# Covering a greasy patch ringed by charge

This site on the target poses a mixed problem. Its helices offer a nonpolar patch that wants to be covered by something equally greasy, yet acids and arginines stand around and between those residues. A binder has to bury the one without leaving the others badly matched. The target is an ATP-dependent endonuclease from Actinomycetes, possibly just one domain of it. The starting binder is a 76-residue minibinder built from helices.

Target sequence: MRVKIPIDTLGDARAVLLVEGASDQAAVQALALRRGRDLAAEGVRVLPMGGITNIGHHLVLLGPQGRGLRLAGLYDVAEEGFVQRGLDRAGIATAASTARIAELGFHVCVRDLEDELIRAVGTDGVQEFLDAVGDLRSFRLFQRQPAQQGRELTAQLHRFVGTRSGRKEAYARLMVQALDLDRMPRPLDAVLDSVSAHHLGSNEPGSLPPGR

Starting binder sequence: DDDDDDARRRRRRRINRIIIIGLLYRVLTEEGRDPRDIERLLAASDKAVDRIMEAFDNGFSRRAVDRAVRRFLRRS

In silico complex, binder last:
């Protein structure tokens, strides 16, 4: 199935930050707010693709062969092949290494963003959070399911967060709000930096504004 | 030693912040408010959140912190 890109919602955007889903979008937007950034005022839109398999279509339509927007994004390491082929298809780069992909504004999460957030918060912290929101009892019941026995606690927490509509998105936002800024997953800061005002002031790599 | 004490203090403050944000989310959800209001509330009232954290650091019970959160939300 072809995923429709919500072009009408892009307005006068100068840059699009591509993410797989709504939880990634929520995390990026929450960190931007914590860093004092107003992405909409900067002309940056955070756009969930509805799956990494859609990235080639987005890069072609929004990139230099289409709308000519500055592009950045988050992806999981297992999905790098889709990113590489998408960059090639869109005429941005051929057979790019992980390092080159990062230079182009696309930053990798080791497993996925939720796993990075849970590990940054720590399993004790996530369980305290579950207690505070009133979900810890449900998590303890979830842990007793045969499918959960033998799994590491981090994996159980990751699966539990995904078991209810809206929980994954809300928890991603809230974990970003809760973390110390120096403990934030590096891909989140990196992707926001890729669309920052000083990067958007130059459309070519290596160009810098005059010293200030 | 002093480095271990600082690490334990920073970890405790991190845990307390996580708990306070979780309580805000719970109360907003129970009142039928948009849980995304947390972002606006944190931006608009950092001093109030800091006071709740200081009370929590000073050993007030979780129930007392919950009441402080609910009072903060009624005033905001």
């Amino acid at each position: 199935m072809r995923v429709k890109i919500p072009i009408d919602t892009l307005g006068d955007a100068r840059a699009v930050l591509l993410v797989e889903g709504a939880s990634d979008q929520a995390a990026v937007q929450a960190l931007a707010l914590r860093r004092g950034r107003d992405l909409a005022a900067e002309g940056v839109r955070v756009l969930p693709m509805g799956g990494i398999t859609n990235i080639g279509h987005h890069l072609v339509l929004l990139g230099p062969q289409g709308r000519g927007l500055r592009l950045a994004g988050l992806y999981d390491v297992a999905e790098e092949g889709f990113v590489q082929r998408g960059l090639d298809r869109a005429g941005i780069a051929t057979a790019a290494s992980t390092a080159r992909i990062a230079e182009l504004g696309f930053h990798v999460c080791v497993r996925d963003l939720e796993d990075e957030l849970i590990r940054a918060v720590g399993t004790d912290g996530v369980q305290e959070f579950l207690d505070a929101v009133g979900d810890l009892r449900s998590f303890r019941l979830f842990q007793r399911q045969p499918a959960q026995q033998g799994r590491e606690l981090t994996a159980q927490l990751h699966r539990f967060v995904g078991t209810r509509s809206g929980r994954k998105e809300a928890y991603a936002r809230l974990m970003v709000q809760a973390l110390d800024l120096d403990r934030m997953p590096r891909p989140l800061d990196a992707v926001l930096d890729s669309v920052s005002a000083h990067h958007l002031g130059s459309n070519e790599p290596g160009s810098l504004p005059p010293g200030r | 030693d002093d480095d271990d004490d600082d690490a334990r203090r920073r970890r405790r403050r991190r845990i307390n912040r996580i708990i306070i944000i979780g309580l805000l989310y719970r109360v907003l959800t129970e009142e039928g408010r948009d849980p995304r209001d947390i972002e606006r509330l944190l931006a608009a009232s950092d001093k109030a959140v800091d006071r709740i954290m200081e009370a929590f650091d000073n050993g007030f019970s979780r129930r007392a912190v919950d009441r402080a959160v609910r009072r903060f939300l009624r005033r905001s």

On the target, the nonpolar patch includes V121, F129, A132, V133, L174 and A178. The nearby acids are E128, D131 and D180, and the arginines are R34, R173 and R183. The binder meets them mostly with helix 1, helped by helix 2.

Nothing here was measured: the poses are modelled, and every verdict on binding is a computed one, drawn from how a structure prediction model rated the interface. Each mutant is compared with the incumbent, the best design so far, and replaces it only if predicted to bind better.

## D to M at 1, R to H at 11, R to P at 62

In the starting design, the binder's D1 touches nothing on the target. R11, in helix 1, forms a salt bridge with the target's D124, and R62, in helix 4, forms salt bridges with E128 and D131. After these three mutations, does the binder bind the target more or less avidly?

Apparently neither; predicted binding looks unchanged, and the incumbent stays. M1, H11 and P62 all lack steady contacts. Elsewhere, binder D46 gains a salt bridge with target R34, which may help offset the lost charge pairs.

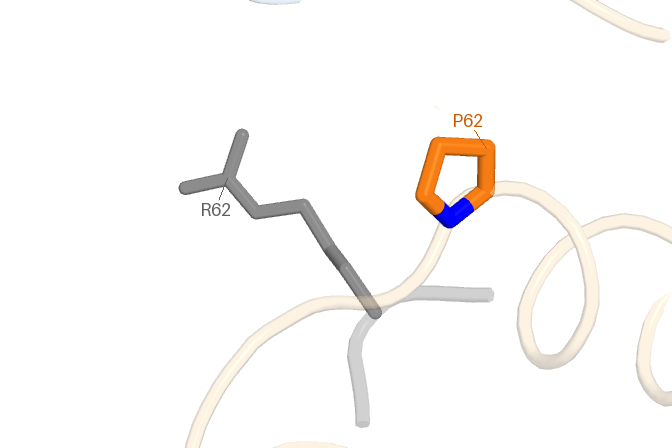
R to P at position 62, old side chain gray and new one orange, with the old binder laid onto the new pose; no target residue is close enough to be drawn. Each close-up shows one of several predicted models, with close polar atoms joined by dashes; some don't hold up in repeat predictions, and the text doesn't count them.

## R to Q at 17, E to V at 39

R17, in helix 1, hydrogen-bonds to the backbone of the target's Q177 and packs against A178, though it sits near the like-charged R34. E39, in helix 2, packs against L33 and forms a salt bridge with R173. I hope you don't mind my asking, but do these mutations reduce how well the binder holds onto the target?

Yes, the predicted hold is reduced, and the incumbent stays. Q17 makes only light contact with Q177, A178 and D180. V39 packs against L33, R34 and Q177, but a nonpolar valine cannot pair with R173's charge, a probable part of the cost.

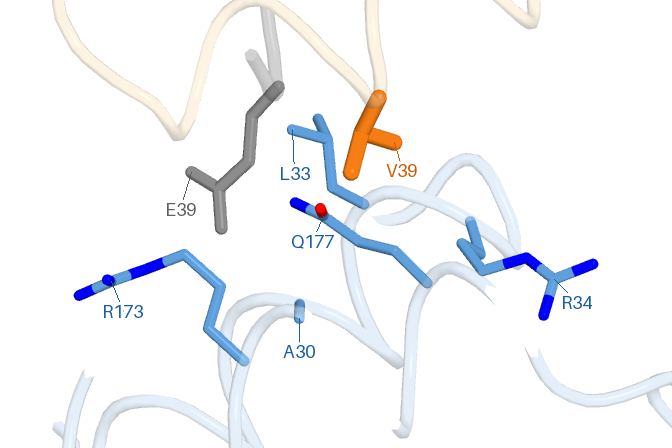
E to V at position 39, with target residues A30, L33, R34, R173 and Q177.

## I to R at 21, Y to N at 25

Both residues lie in helix 1. I21 packs against the target's L174, Q177 and A178; Y25 packs against V133, A170 and L174. Would you expect this pair of mutations to loosen the binder's hold on the target?

Yes, it loosens greatly in the prediction, and the incumbent stays. The model no longer settles on a reliable placement, so no new contacts can be read. The likely reason is that a charged and a polar side chain replace two that suited a largely nonpolar patch.

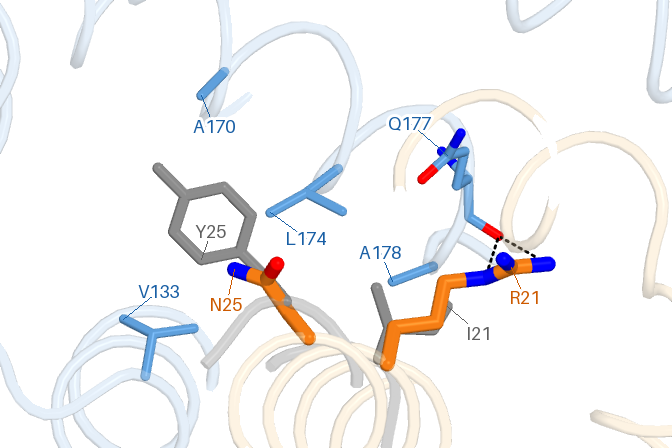
I to R at position 21 and Y to N at position 25, with target residues V133, A170, L174, Q177 and A178.

## I to R at 15, I to V at 21, E to Q at 39

I15 packs against the target's E128, I21 covers L174, Q177 and A178, and E39 pairs with R173 while packing against L33. Is this set of mutations harmful or helpful to the complex with the target?

Helpful, by the model's reckoning, and this mutant becomes the incumbent. R15 forms a salt bridge with E128, V21 keeps all three of I21's contacts, and Q39 hydrogen-bonds to R173 while packing against A30, L33 and Q177. R11 loses its bridge to D124. Placing a positive charge beside E128 plausibly helps, but the three changes came together.

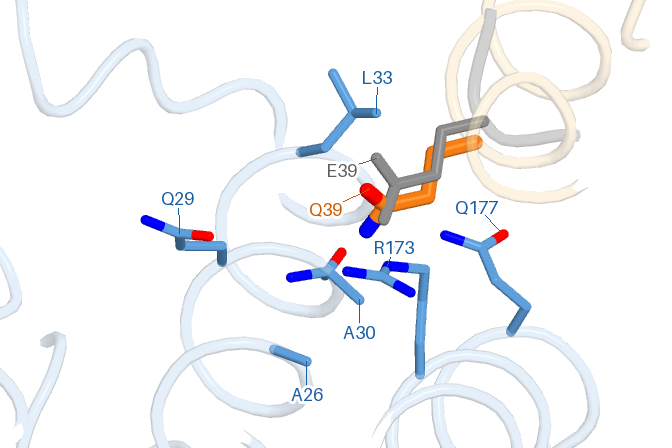
E to Q at position 39, with target residues A26, Q29, A30, L33, R173 and Q177.

## R to S at 26, L to A at 42

R26, in helix 1, packs against the target's V133, and L42, in helix 2, packs against Q177. After these mutations, does the binder bind the target more or less avidly?

Less avidly, the model suggests, so the incumbent stays. A42 still packs against Q177, while S26 only grazes A132 and V133. Serine's much smaller side chain may leave that spot poorly covered, although the pair cannot be separated.

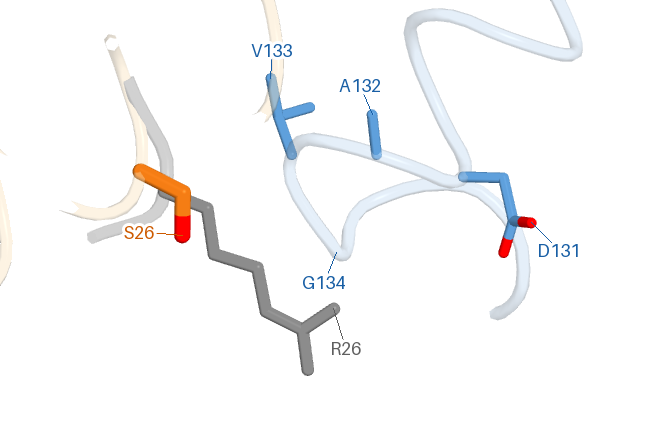
R to S at position 26, with target residues D131, A132, V133 and G134.

## R to N at 14, R to M at 40

R14, in helix 1, packs against the target's D180 and R183, despite sharing a charge with the latter. R40, in helix 2, lies at the edge of contact with L33. Do these mutations reduce how well the binder holds onto the target?

Yes, the expected hold is weaker, and the incumbent stays. N14 makes only glancing contact with D180 and R183, and M40 has no steady contact. Asparagine is shorter than arginine and has no charge to offer D180, a likely handicap. D46 gains contacts with R34 and Q177, evidently not enough to compensate.

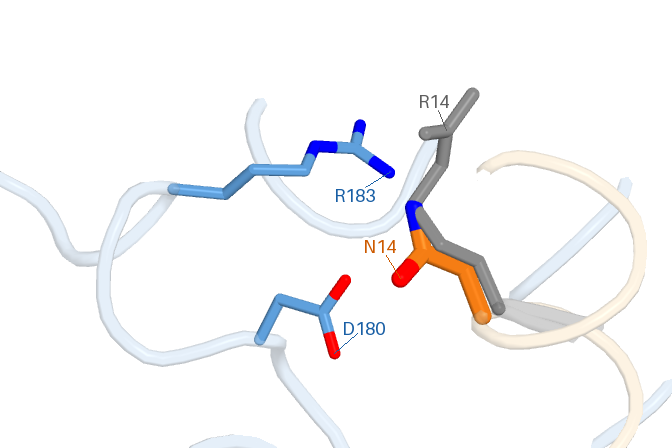
R to N at position 14, with target residues D180 and R183.

## V to L at 21, R to M at 26

V21 packs against the target's L174, Q177 and A178, and R26 against V133. Would you expect these mutations to loosen the binder's hold on the target?

Yes, and by a wide margin in the prediction; the incumbent stays. No trustworthy pose remains to show where L21 and M26 go. The contacts don't explain so large a drop: leucine is nonpolar, like valine, and the starting design carried the equally large isoleucine at 21.

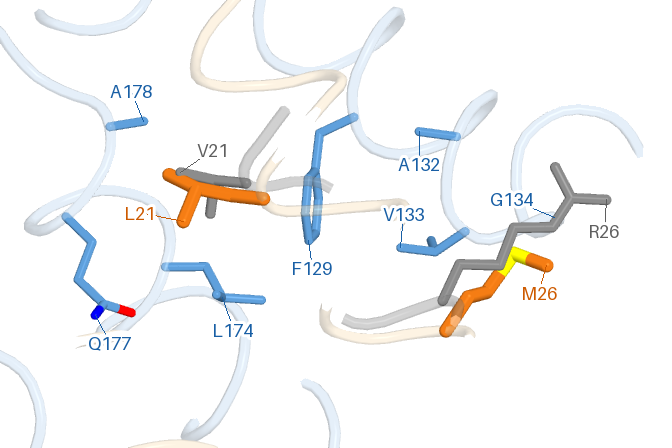
V to L at position 21 and R to M at position 26, with target residues F129, A132, V133, G134, L174, Q177 and A178.

## R to Q at 15, L to F at 41, A to S at 43

R15 holds its salt bridge with the target's E128. In helix 2, L41 has no steady contact and A43 packs against L33. Are these mutations harmful or helpful to the complex with the target?

Neither; the mutant is predicted to be roughly neutral, and the incumbent stays. Q15 packs against E128 without the charge pair, while F41 and S43 make no steady contact. Glutamine's long polar side chain may be an adequate neighbor for the acid.

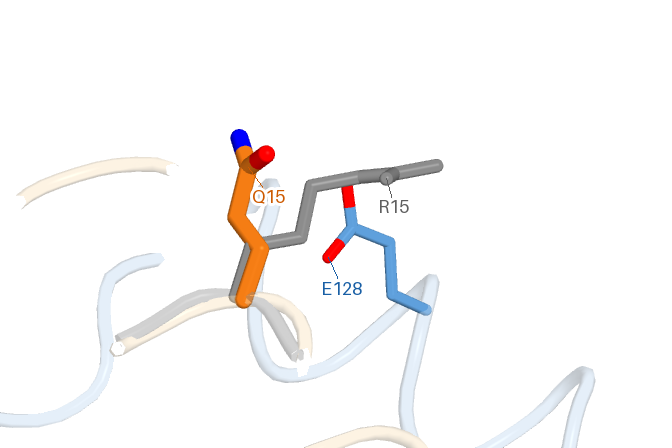
R to Q at position 15, with target residue E128.

## R to I at 14, R to D at 17

R14 packs against the target's D180 and R183. R17 hydrogen-bonds to the backbone of Q177 and A178, packs against A178, and sits near R34. With both arginines mutated, does the binder bind the target more or less avidly?

Far less avidly, according to the model, and the incumbent stays. The pose is too uncertain to yield contacts. D17 brings a charge opposite to R34's, yet that does not rescue the mutant. Probably more important, both positions lose a long, positively charged side chain.

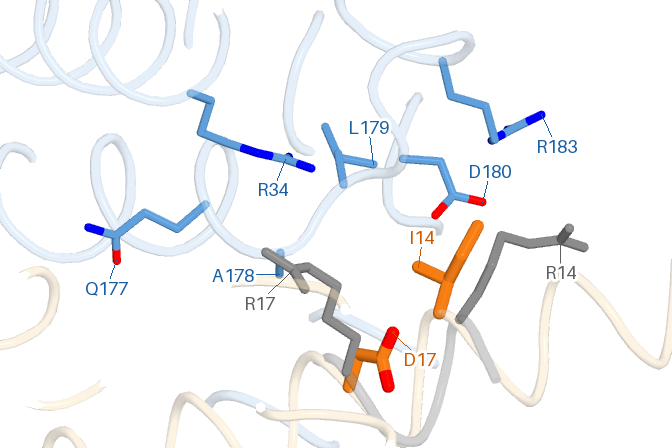
R to D at position 17 and R to I at position 14, with target residues R34, Q177, A178, L179, D180 and R183.

## S to T at 61, R to P at 62

S61 sits in a loop, away from the target. Its neighbor R62 forms salt bridges with the target's E128 and D131. Do these mutations reduce how well the binder holds onto the target?

No, the predicted hold is unaffected, and the incumbent stays. T61 and P62 make no steady contact, and D46 again gains a salt bridge with R34. As before, that new charge pair may offset what R62 gave up.

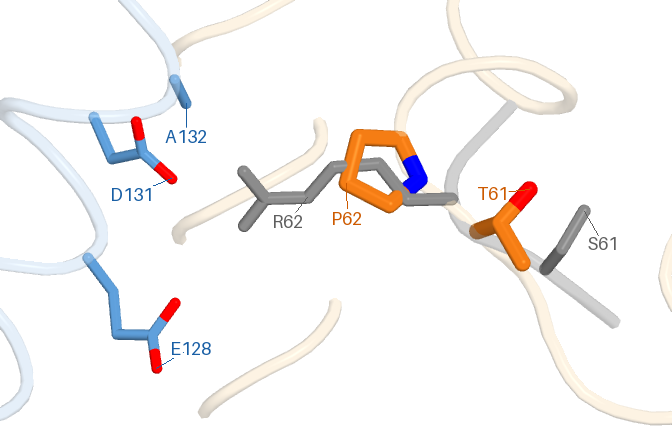
R to P at position 62 and S to T at position 61, with target residues E128, D131 and A132.

## A to D at 43, K to E at 47

A43, in helix 2, packs against the target's L33. K47, in helix 3, touches nothing. Would you expect these mutations to loosen the binder's hold on the target?

No, the model has it tightening, and this mutant becomes the incumbent. Neither D43 nor E47 makes steady contact. Instead, R14 gains a salt bridge with D180, R15 packs against E128, and Q39 shifts from A30 and R173 toward R34. How two residues without contacts bring this about is not explained.

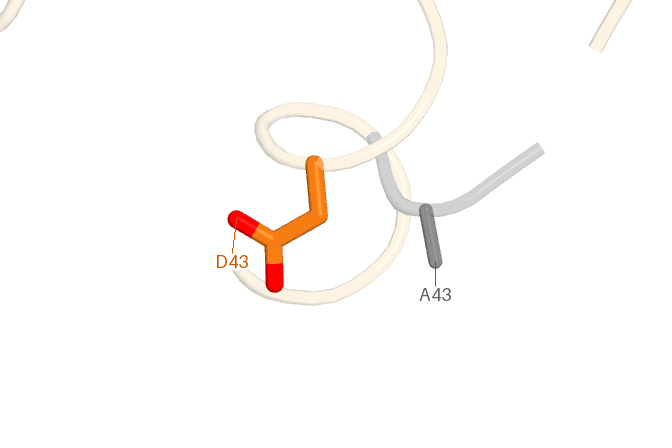
A to D at position 43, with the old binder laid onto the new pose; no target residue is close enough to be drawn.

## V to A at 21, L to Y at 23, Y to H at 25

All three sit in helix 1. V21 packs against the target's L174 and A178, L23 against A132, and Y25 against V133, A170 and L174. Is this mutant harmful or helpful to the complex with the target?

Harmful, in the model's view, so the incumbent stays. A21 makes only faint contacts, Y23 still packs against A132, and H25 keeps V133 and L174 but loses A170. Alanine's smaller size and histidine's greater polarity probably both suit this patch less well.

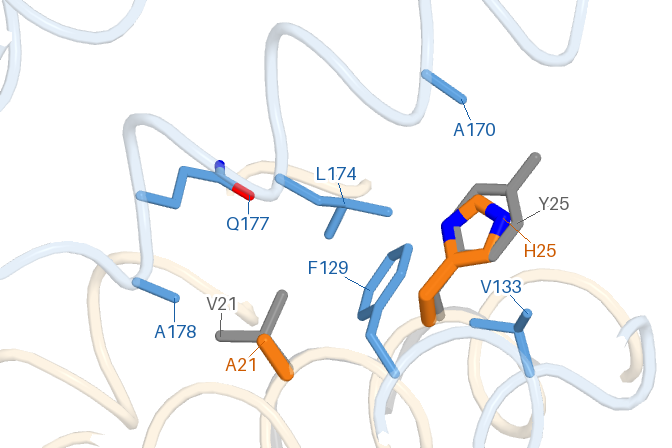
Y to H at position 25 and V to A at position 21, with target residues F129, V133, A170, L174, Q177 and A178.

## G to P at 22, L to N at 42

G22, in helix 1, lies lightly against the target's F129, A132 and V133. L42, in helix 2, just reaches Q177. After these mutations, does the binder bind the target more or less avidly?

More avidly, by prediction, and this mutant becomes the incumbent. P22 packs firmly against F129, A132 and V133, while N42 loses touch with the target. Q39's side chain also hydrogen-bonds to the backbone of L33. Proline probably helps by adding nonpolar surface where glycine has no side chain.

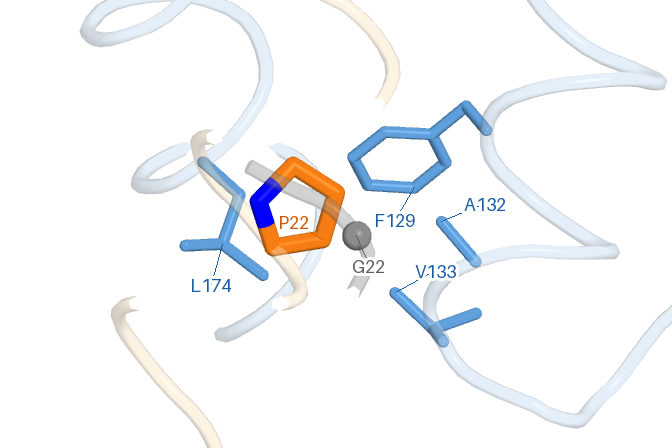
G to P at position 22, with target residues F129, A132, V133 and L174.

## R to Y at 33, R to A at 36, M to Q at 53

R36, in helix 2, packs against the target's L33. R33, in a loop, and M53, in helix 3, have no steady contact. Do these mutations reduce how well the binder holds onto the target?

Yes, drastically, the model predicts, and the incumbent stays. It offers no dependable pose. Alanine is too short to replace R36's reach, but losing one contact hardly accounts for a fall this large.

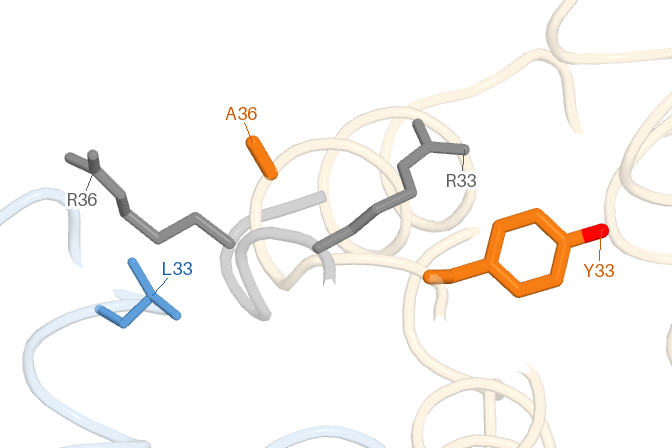
R to A at position 36 and R to Y at position 33, with the mutant laid onto the earlier design's pose, and target residue L33.

## D to P at 1, Y to F at 25

D1 remains clear of the target, while Y25 packs against the target's R173 and L174. Would you expect these mutations to loosen the binder's hold?

No, the hold is unchanged as far as the model can tell, and the incumbent stays. P1 touches nothing, and F25 still packs against L174, though not R173. Phenylalanine keeps the aromatic ring, so tyrosine's hydroxyl is probably not essential here.

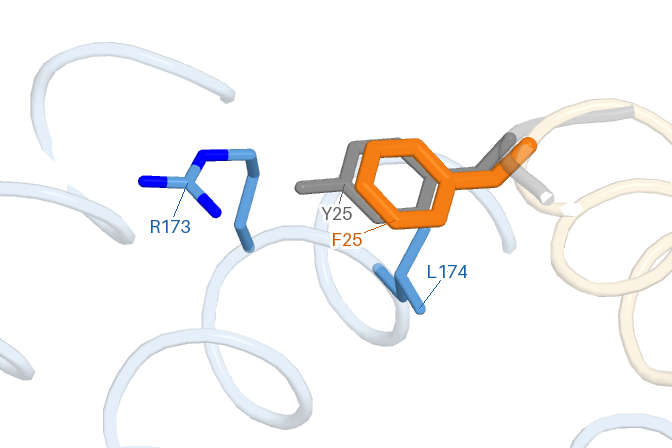
Y to F at position 25, with target residues R173 and L174.

## R to K at 15, V to I at 21, P to Y at 22

R15 packs against and forms a salt bridge with the target's E128. V21 covers Q177 and A178, and P22 covers F129, A132 and V133. Are these mutations harmful or helpful to the complex with the target?

Very harmful, the prediction says, and the incumbent stays. No pose is reliable enough to read. K15 keeps the positive charge, and I21 restores the starting residue, so the much bulkier Y22 is a reasonable suspect, though not an isolated one.

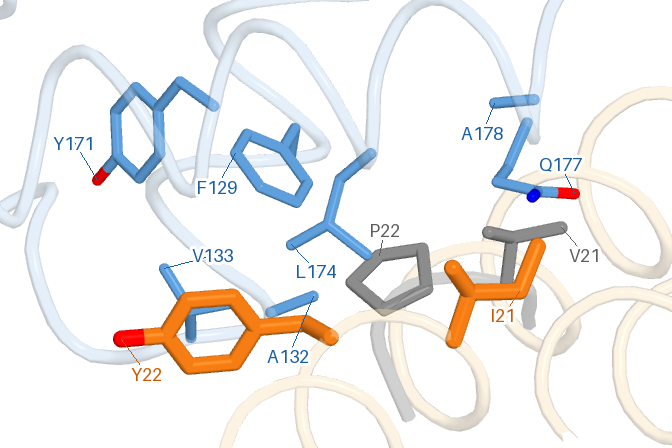
P to Y at position 22 and V to I at position 21, with target residues F129, A132, V133, Y171, L174, Q177 and A178.

## The best design, and what this target wants

The overall best is the mutant that brought in P22 and N42. It also carries R15, V21, Q39, D43 and E47, and is predicted to bind far better than the starting design.

Final binder sequence: DDDDDDARRRRRRRRNRIIIVPLLYRVLTEEGRDPRDIQRLNDASDEAVDRIMEAFDNGFSRRAVDRAVRRFLRRS

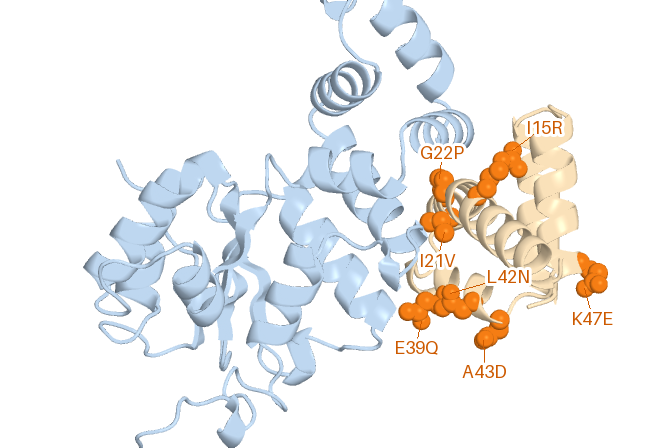
The whole final complex, target pale blue and binder pale orange, with the side chains that differ from the start shown as orange spheres.

The predictions favor a helix 1 that is greasy in the middle and positive where it meets acids. At 21, a modest nonpolar residue such as valine fits best; arginine, alanine and leucine all appeared in weaker mutants, and isoleucine's record is mixed. Position 25 favors an aromatic ring, either tyrosine or phenylalanine, over asparagine or histidine. Proline at 22 looks useful against F129, A132 and V133. I18, never varied, also covers this patch.

Arginine is favored at 14, near D180, and at 17, beside the backbone of Q177 and A178; every replacement tried there came in a weaker mutant. Arginine at 26 follows the same pattern. At 15, arginine suits E128, but glutamine seems to serve as well. In helix 2, glutamine at 39 looks better suited than valine, and R36 seems worth keeping.

What to avoid, then, is polarity or charge against the nonpolar patch, and short or uncharged replacements at 14 and 17. Not every salt bridge deserves protection: those from R11 and R62 appear dispensable. Most mutations arrived in groups, so these preferences remain predictions still to be tested singly, and at the bench.